The target is YhbY, a bacterial RNA-binding protein involved in ribosome assembly, and the binder is a nanobody.

Target sequence: MITTKQRSQLKALANTLKPTVIIGKGDLTDNIINEIEVGLYNHEIVKVSALKSCESSARDMCDDVCRVLGCDPVIVVGNRFVVYKPTDKKDFEHLL

Starting nanobody: QVQLVESGGGSVQAGGSLRLSCAASGNTIRVLLLGWFRQGPGKEREGVASIRIASGKTYYTDSVKGRFTISQDNAKNTIYLQMNSLKPEDTAMYFCAGRTGLSSGFLDPEKFQYWGRGTQVTVSS

Structure prediction before any mutation:
Amino acid sequence: MITTKQRSQLKALANTLKPTVIIGKGDLTDNIINEIEVGLYNHEIVKVSALKSCESSARDMCDDVCRVLGCDPVIVVGNRFVVYKPTDKKDFEHLL
Amino acid sequence: QVQLVESGGGSVQAGGSLRLSCAASGNTIRVLLLGWFRQGPGKEREGVASIRIASGKTYYTDSVKGRFTISQDNAKNTIYLQMNSLKPEDTAMYFCAGRTGLSSGFLDPEKFQYWGRGTQVTVSS
Repeated sequence: MITTKQRSQLKALANTLKPTVIIGKGDLTDNIINEIEVGLYNHEIVKVSALKSCESSARDMCDDVCRVLGCDPVIVVGNRFVVYKPTDKKDFEHLL
Repeated sequence: QVQLVESGGGSVQAGGSLRLSCAASGNTIRVLLLGWFRQGPGKEREGVASIRIASGKTYYTDSVKGRFTISQDNAKNTIYLQMNSLKPEDTAMYFCAGRTGLSSGFLDPEKFQYWGRGTQVTVSS
């Protein structure tokens, strides 16, 4: 679990990120969770955007993802959320 | 490979209470929603209540609101259905069910992949 200070540092970075995972009519599927997992492995931080057709809220989906992948919530705003997980990727310069 | 095992069914007089339990085991991490369904004599299977495991958000069919409460104990991978003010029309086989993916239809039986064997609830007048 990241600290309040670490979360604030990550929020600043998150403001500059483009969403790399888009959730559409299919909602939070296994394939979407796998995409987020790959993104966390490669970059440690992933911004996710949900289309307005999603019945689940961004908060609910962020909670689901964090439970499944063992990642930390960084921010939830509107139809978007950002999650963080340190990577075991070789020679990676860690964000924190 | 998720296994769901119900318990707590039985016979009770109208106005009584029962508490059902469903223990989940196996590879449960990708299960996002657990719920209770029922099938009465000569009727189709219908959703009763469901719960999002991560957030605890709940969904209920109208006929049980105020009488039934779904809850969970995440440490035990178990959900419960507290059934109060039981009526003869609640008589049914009650099934625990689970699903991966979570688009819509939080009480739609066709959206759930994992099913228990069921536990009988009989409410006499």

The site is a largely acidic surface made of helical residues, including the target's Asp30, Ile33, Asn34, Asp60, Asp63, Asp64, Arg67 and Val68, and of the loops around its Asp27, Leu28, Glu55 and Ser56. Numbering is sequential along each chain and follows no antibody scheme. All structures and binding effects here are computed predictions, not experimental measurements. Each variant is built on and compared with the incumbent, the best design so far.

The first variant combines I53Y, G101T and S104T. In the starting binder, Ile53 rests on target Arg67, Gly101 grazes target Leu28 and Thr29, and Ser104 lies against target Glu55. If the binder takes on these swaps, its engagement with the target will likely be impaired. The new residues keep much the same partners, and binder Leu102 even gains a backbone hydrogen bond to target Leu28, so the contacts do not explain the decline.

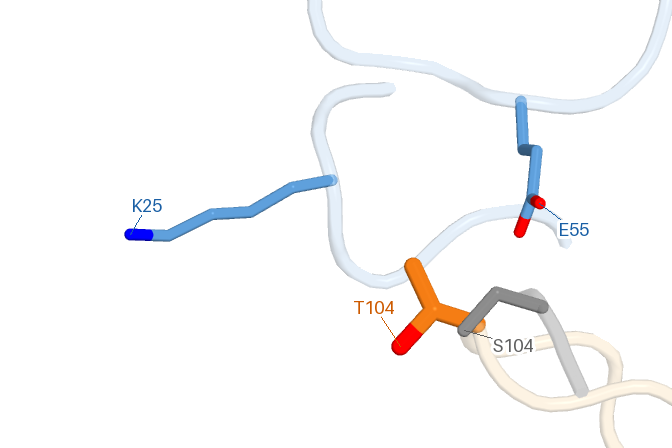
S104T beside target Lys25 and Glu55, with the old side chain gray, the new one orange and target residues blue. Dashes in these pictures mark polar contacts in a single prediction; the text counts only contacts that most of the models share.

Next come L32Y, A54H and K57R. Binder Leu32 touches target Leu28, Ala54 nestles against target Asp63, Asp64 and Arg67, and Lys57 forms a salt bridge with target Asp60. Predicted binding comes out far weaker than for the incumbent. No reliable bound arrangement emerges. Rings at positions 32 and 54 may crowd the interface, though no swap can be blamed individually.

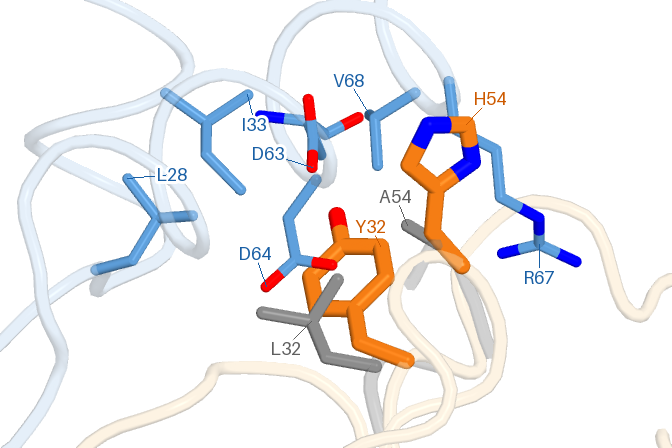
A54H and L32Y with target Leu28, Ile33, Asp63, Asp64, Arg67 and Val68.

I29V and L102R alter CDR1 and CDR3. Binder Ile29 touches target Val68 and makes a backbone hydrogen bond to target Arg67, while Leu102 only skims target Asp27, Leu28, Ser56 and Asp64. With this pair, modelled binding weakens sharply. Binder Arg102 gains a salt bridge to target Asp64 and a hydrogen bond to target Ser56, but Val29 no longer reaches target Val68, and Leu32 trades target Leu28 for Asp64. The new polar bonds may not repay the lost hydrophobic packing.

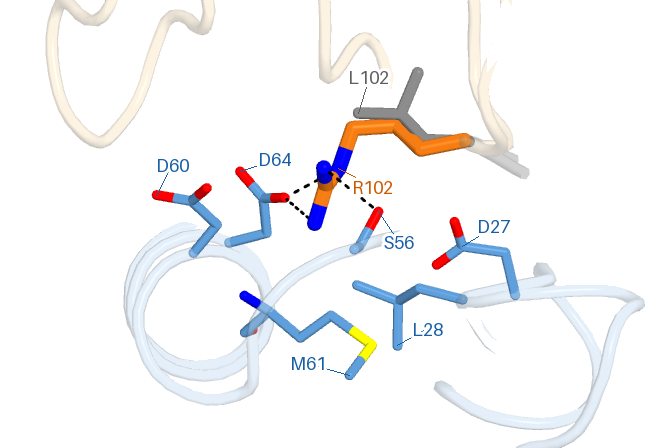
L102R among target Asp27, Leu28, Ser56, Asp60, Met61 and Asp64.

Another variant carries I53D, A54G and L102D. Binder Ile53 and Ala54 both lean on target Arg67, and Leu102 sits loosely near target Asp27 and Asp64. These swaps will likely impair engagement. Binder Asp53 pairs with target Arg67, but Gly54 gives up most of alanine's contact, and Ile29 and Val31 lose their backbone bonds to that arginine. Binder Asp102 makes backbone hydrogen bonds yet brings negative charge close to target Asp27 and Asp64, a plausible source of repulsion.

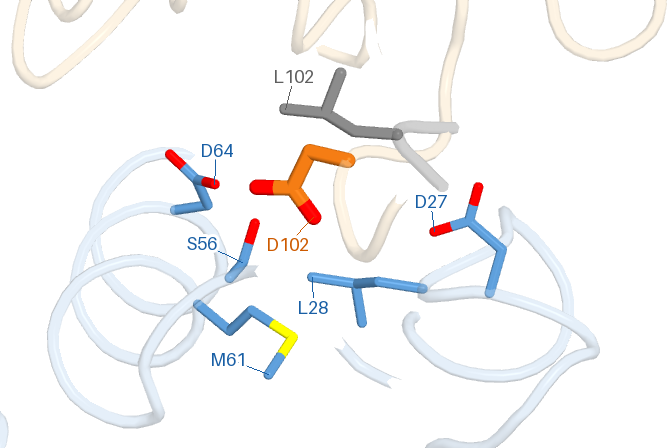
L102D among target Asp27, Leu28, Ser56, Met61 and Asp64.

R30S and R52V replace arginines. Binder Arg30 bridges to target Asp30, hydrogen-bonds to Asn34 and lies on Val68; binder Arg52 bridges to target Asp64, hydrogen-bonds to Ser56 and lies on Asp60. Binding is predicted to be much weaker than the incumbent's. The complex cannot be modelled with confidence, probably because short, neutral side chains supply neither the reach nor the charge these acidic patches call for.

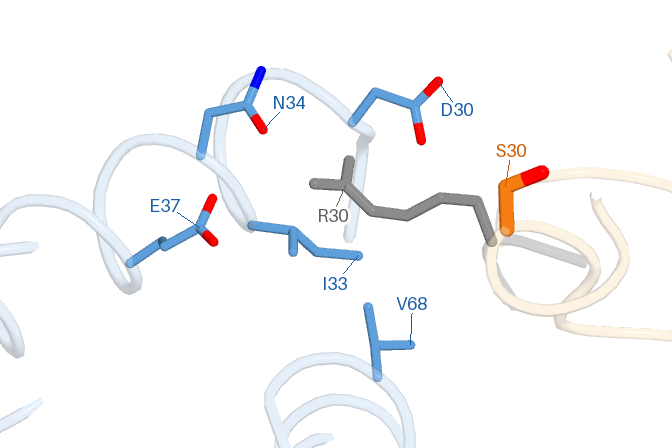
R30S laid onto the incumbent's pose, with target Asp30, Ile33, Asn34, Glu37 and Val68.

V31I, K57R and T100R touch each CDR. Binder Val31 makes a backbone hydrogen bond to target Arg67, Lys57 pairs with target Asp60, and Thr100 just brushes target Asp30. With these swaps, predicted binding improves, and the variant becomes the incumbent. Binder Ile31 keeps the backbone bond, Arg57 adds packing to the salt bridge, and Arg100 forms a new bridge to target Asp30. Binder Ser55 also picks up a hydrogen bond to target Asp60. Better engagement of the carboxylates is a likely reason, although the swaps share the credit.

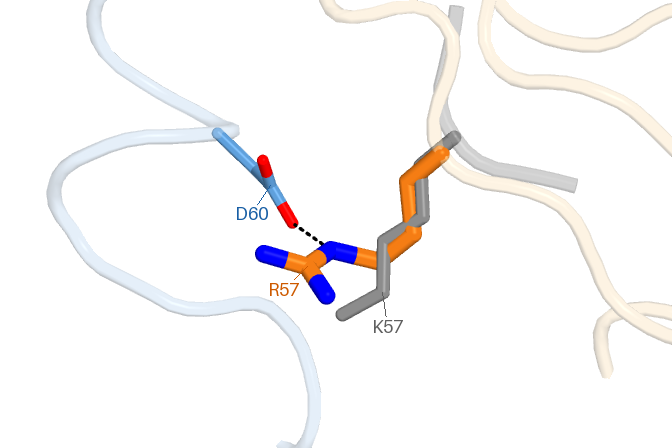
K57R next to target Asp60.

On this background come R30W, R100I and F106P. Binder Arg30 and Arg100 both pair with target Asp30, and Phe106 rests on target Glu55. If the binder takes on this set, its engagement will likely be severely impaired. Binder Trp30 spreads over target Asp30, Ile33, Asn34 and Val68, and Ile100 touches target Asp30, but the salt bridges are gone. Binder Pro106 has no lasting contact. Covering a carboxylate with nonpolar groups while removing its partners is probably costly.

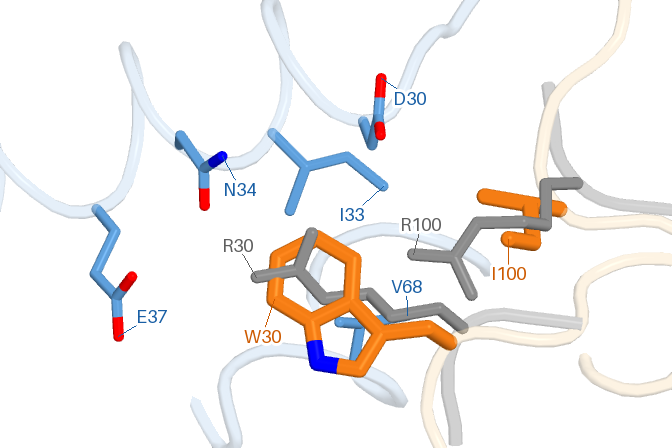
R30W and R100I with target Asp30, Ile33, Asn34, Glu37 and Val68.

The next set is R30M, A54R and S103D. Binder Arg30 holds target Asp30 and Asn34, Ala54 meets target Asp63 and Arg67, and Ser103 hydrogen-bonds to target Asp27 and, backbone to backbone, to Glu55 and Ser56. Computed binding comes out far below the incumbent's, with no dependable model of the complex. Each swap is suspect: methionine cannot form a salt bridge, arginine is bulky for alanine's place, and aspartate would face an acidic loop.

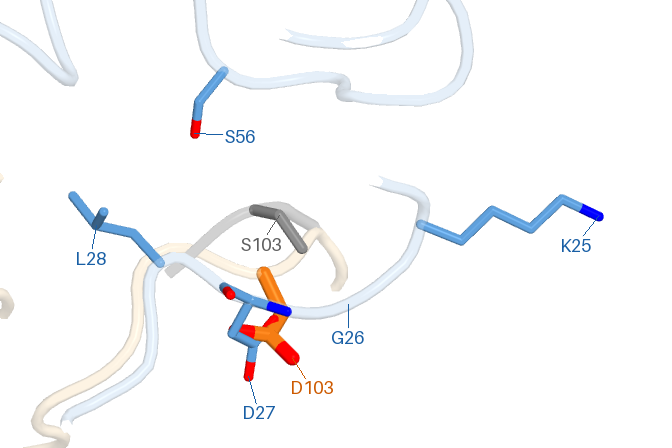
S103D laid onto the incumbent's pose, with target Lys25, Gly26, Asp27, Leu28 and Ser56.

F106R stands alone, replacing the binder phenylalanine that lies against target Glu55. With this swap, modelled binding improves, and it is carried forward. Binder Arg106 forms salt bridges with target Asp27 and Glu55 and a hydrogen bond to target Ser56. Binder Ser55 loses its bond to target Asp60, and Ser104 its packing on target Glu55. The gain belongs to this swap, presumably because a guanidinium group complements neighboring carboxylates better than a phenyl ring does.

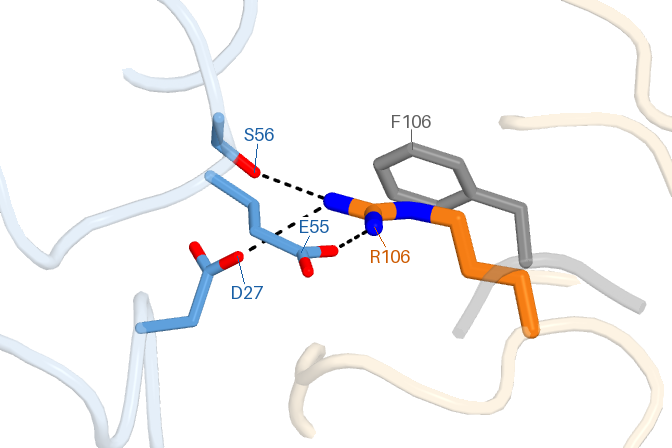
F106R with target Asp27, Glu55 and Ser56.

L32D is then paired with A54L. Binder Leu32 now contacts target Leu28, Ile33 and Asp64, while Ala54 fits against target Asp63, Asp64 and Arg67. Engagement will likely be greatly impaired. The prediction settles on no trustworthy binding mode. Aspartate would put a charge against hydrophobic residues and near another acid, and leucine may be too large for position 54.

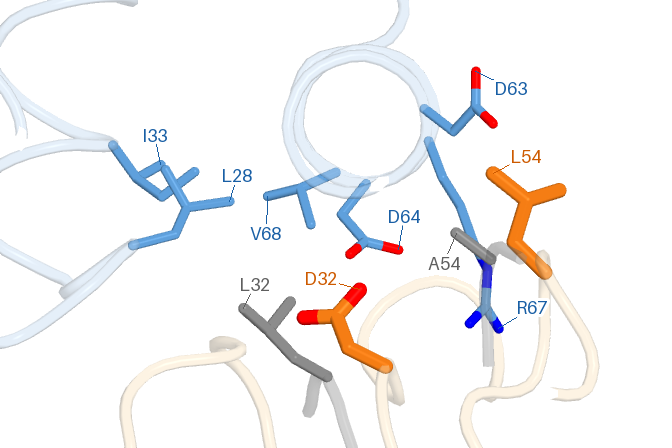
L32D and A54L with target Leu28, Ile33, Asp63, Asp64, Arg67 and Val68.

I53Y returns, this time with R57N and S103K. Binder Ile53 lies on target Arg67, Arg57 bridges to target Asp60, and Ser103 now only grazes target Gly26 and Asp27. Predicted binding comes out weaker than for the incumbent. Binder Tyr53 keeps the same partner, Asn57 offers only a hydrogen bond, and Lys103 finds no salt bridge despite the nearby acid. Losing the charge pair with target Asp60 is the most visible candidate cause.

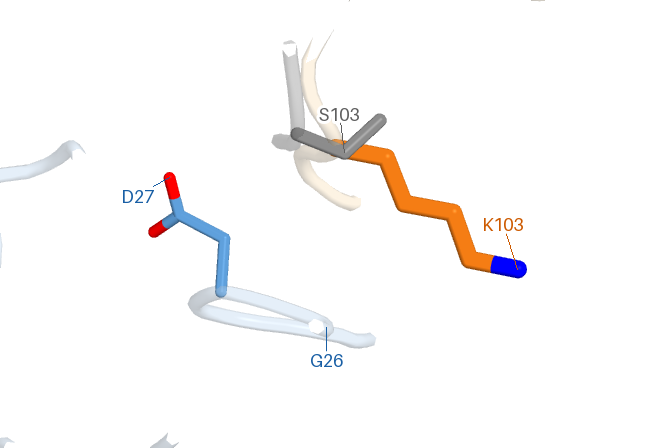
S103K near target Gly26 and Asp27.

I29S and Q113N follow. Binder Ile29 rests on target Val68 and bonds through backbone to target Arg67, whereas Gln113 has no regular partner on the target. With these swaps, computed binding weakens. Binder Ser29 only brushes those target residues, and Asn113 stays out of contact. Position 29 is the likelier cause, since serine, like valine before it, seems too short to cover target Val68.

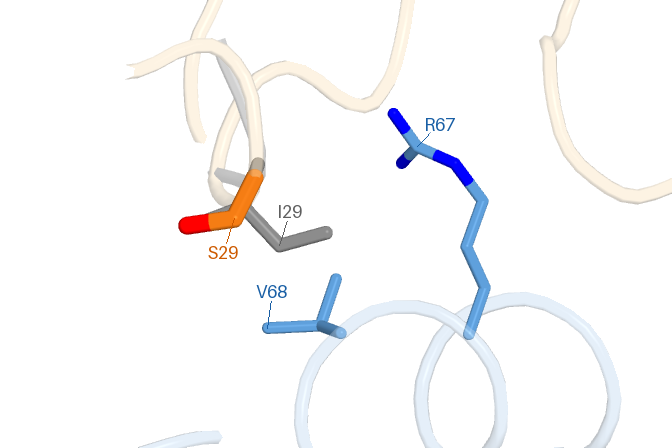
I29S beside target Arg67 and Val68.

R52K and L102Y come together. Binder Arg52 engages target Ser56, Asp60 and Asp64, while Leu102 now lies on target Asp27 and shares a backbone hydrogen bond with target Leu28. If the binder takes on both, its engagement will likely be badly impaired. Binder Tyr102 keeps those contacts and adds packing on target Leu28, but Lys52 retains only the bond to target Ser56. Packing on target Ile33, Asp63 and Val68 also slips. Positive charge alone may be insufficient at position 52, where arginine's broad tip can serve several partners.

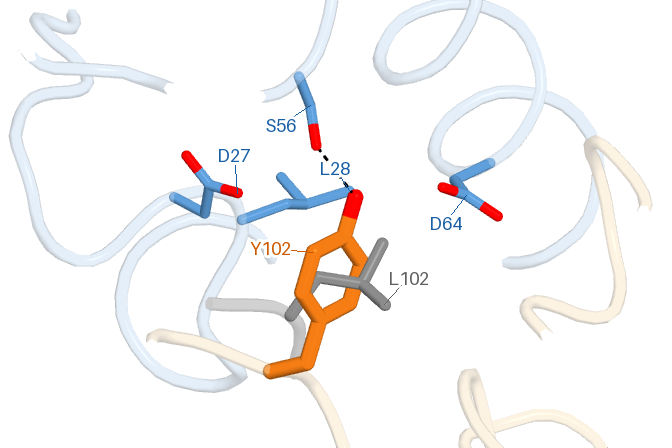
L102Y with target Asp27, Leu28, Ser56 and Asp64.

S104G and K111D both fall in CDR3. Binder Ser104 hardly meets target Glu55, and Lys111 has no consistent target contact. Binding is predicted to be stronger than the incumbent's, so both swaps are kept. Neither new residue touches the target steadily, and binder Leu32 loses its contact with target Asp64, leaving the gain unexplained by contacts. An effect on the loop's own shape is possible.

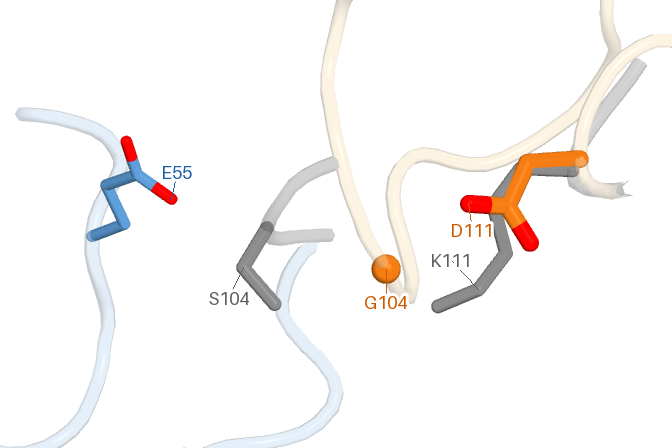
S104G and K111D, shown with target Glu55.

The following variant has R57L, L102V and S103R. Binder Arg57 pairs with target Asp60, Leu102 contacts target Asp27 and Leu28, and Ser103 now hydrogen-bonds to the backbone of target Gly26. With these swaps, predicted binding weakens. Binder Val102 preserves leucine's contacts, but Leu57 scarcely reaches target Asp60, and Arg103 merely skims target Lys25 and Asp27. The lost salt bridge and hydrogen bond probably matter, and the added arginine finds no charge partner to compensate.

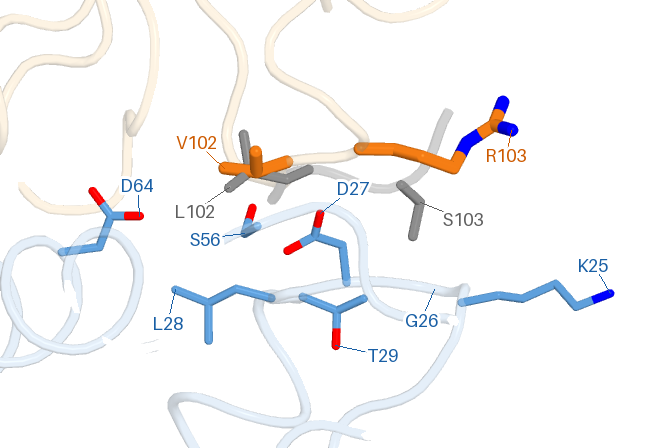
L102V and S103R with target Lys25, Gly26, Asp27, Leu28, Thr29, Ser56 and Asp64.

L32N changes only the binder leucine that sits against target Leu28 and Ile33. It will likely impair engagement. Binder Asn32 makes only glancing contacts, while Leu102 loses its packing on target Asp27 and Arg106 its bridge to target Glu55. The leucine appears to fill a hydrophobic spot and help seat CDR3, which a polar amide of similar size does poorly.

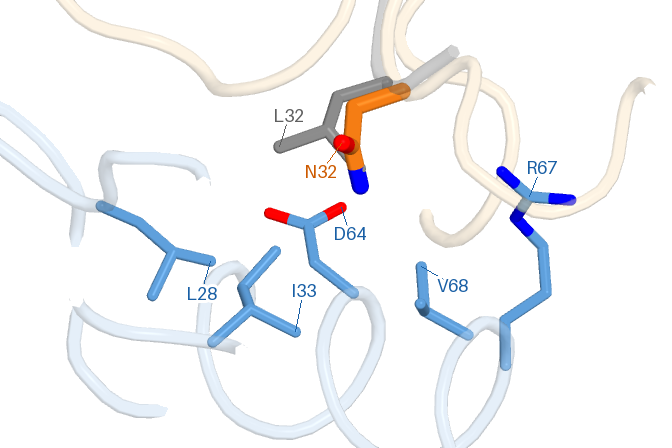
L32N among target Leu28, Ile33, Asp64, Arg67 and Val68.

A54R is tried by itself, in place of the binder alanine tucked against target Asp63, Asp64 and Arg67. Modelled binding comes out far weaker than for the incumbent. Binder Arg54 touches target Asp63 and Arg67, loses Asp64 and forms no salt bridge. The space probably suits a methyl group, a reading consistent with the poorer predictions for the variants bearing histidine, leucine or glycine there.

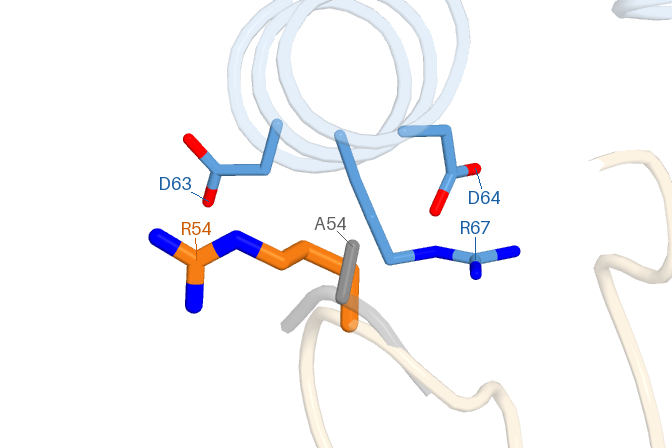
A54R against target Asp63, Asp64 and Arg67.

L102Y also appears alone, replacing the binder leucine that lies on target Asp27 and bonds to the backbone of target Leu28. With this swap, computed binding weakens. Binder Tyr102 keeps the backbone bond but loses the packing, and Arg106 loses its hydrogen bond to target Ser56, suggesting that the ring unsettles the loop. The drop is smaller than with R52K alongside, which hints that the lysine carries its own cost, though the backgrounds differ.

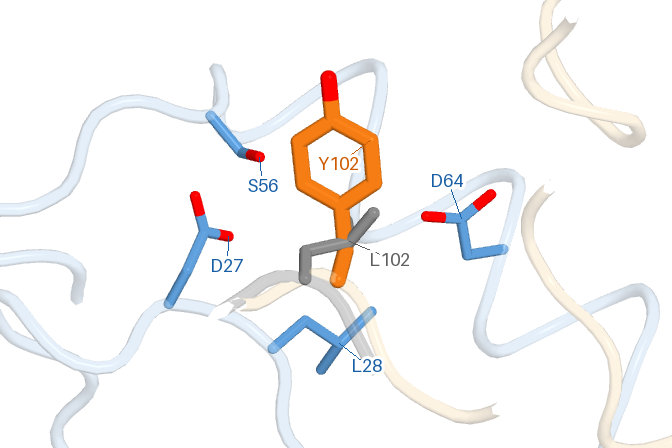
L102Y beside target Asp27, Leu28, Ser56 and Asp64.

The best design overall carries V31I, K57R, T100R, S104G, F106R and K111D. It is predicted to bind far better than the starting nanobody, and its interface is modelled with confidence.

Final sequence: QVQLVESGGGSVQAGGSLRLSCAASGNTIRILLLGWFRQGPGKEREGVASIRIASGRTYYTDSVKGRFTISQDNAKNTIYLQMNSLKPEDTAMYFCAGRRGLSGGRLDPEDFQYWGRGTQVTVSS

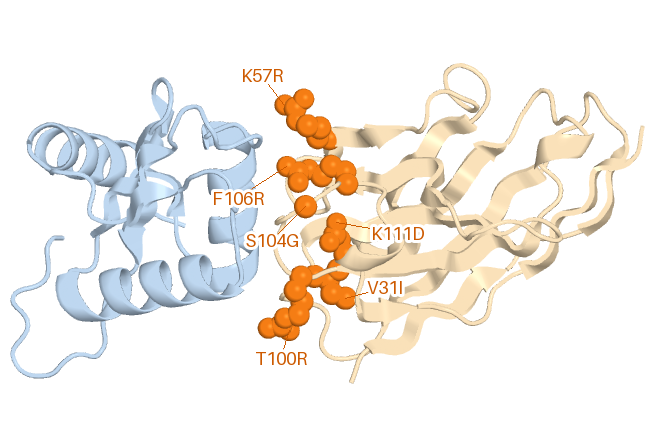
The final complex, with the target pale blue, the binder pale orange and the side chains that differ from the start as orange spheres.

The predictions favor arginines placed where they can pair with the target's acids. Binder Arg30 meets target Asp30 and Glu37, Arg52 meets target Asp64, Arg57 meets target Asp60, Arg100 meets target Asp30, and Arg106 spans target Asp27 and Glu55. Only the benefit of Arg106 is isolated by a single swap.

Around these charges, the predictions favor aliphatic side chains of the right size: binder Ile29 on target Val68, Leu32 on target Leu28 and Ile33, Leu102 on target Asp27, and Ile53 and the small Ala54 against target Arg67. Backbone hydrogen bonds from CDR1 to target Arg67, and from binder Leu102 to target Leu28, complete the fit, along with the bond from binder Ser103 to target Gly26.

The predictions disfavor removing the paired arginines, shortening binder position 29, making 32 polar, enlarging 54, or putting tyrosine at 102. Acids facing the target's acids also look unpromising. Positive charge is no general remedy, however: variants with arginine at binder position 54, 102 or 103 are all predicted to bind less well, so a new charge seems to need both a partner and room to reach it without disturbing its neighbors.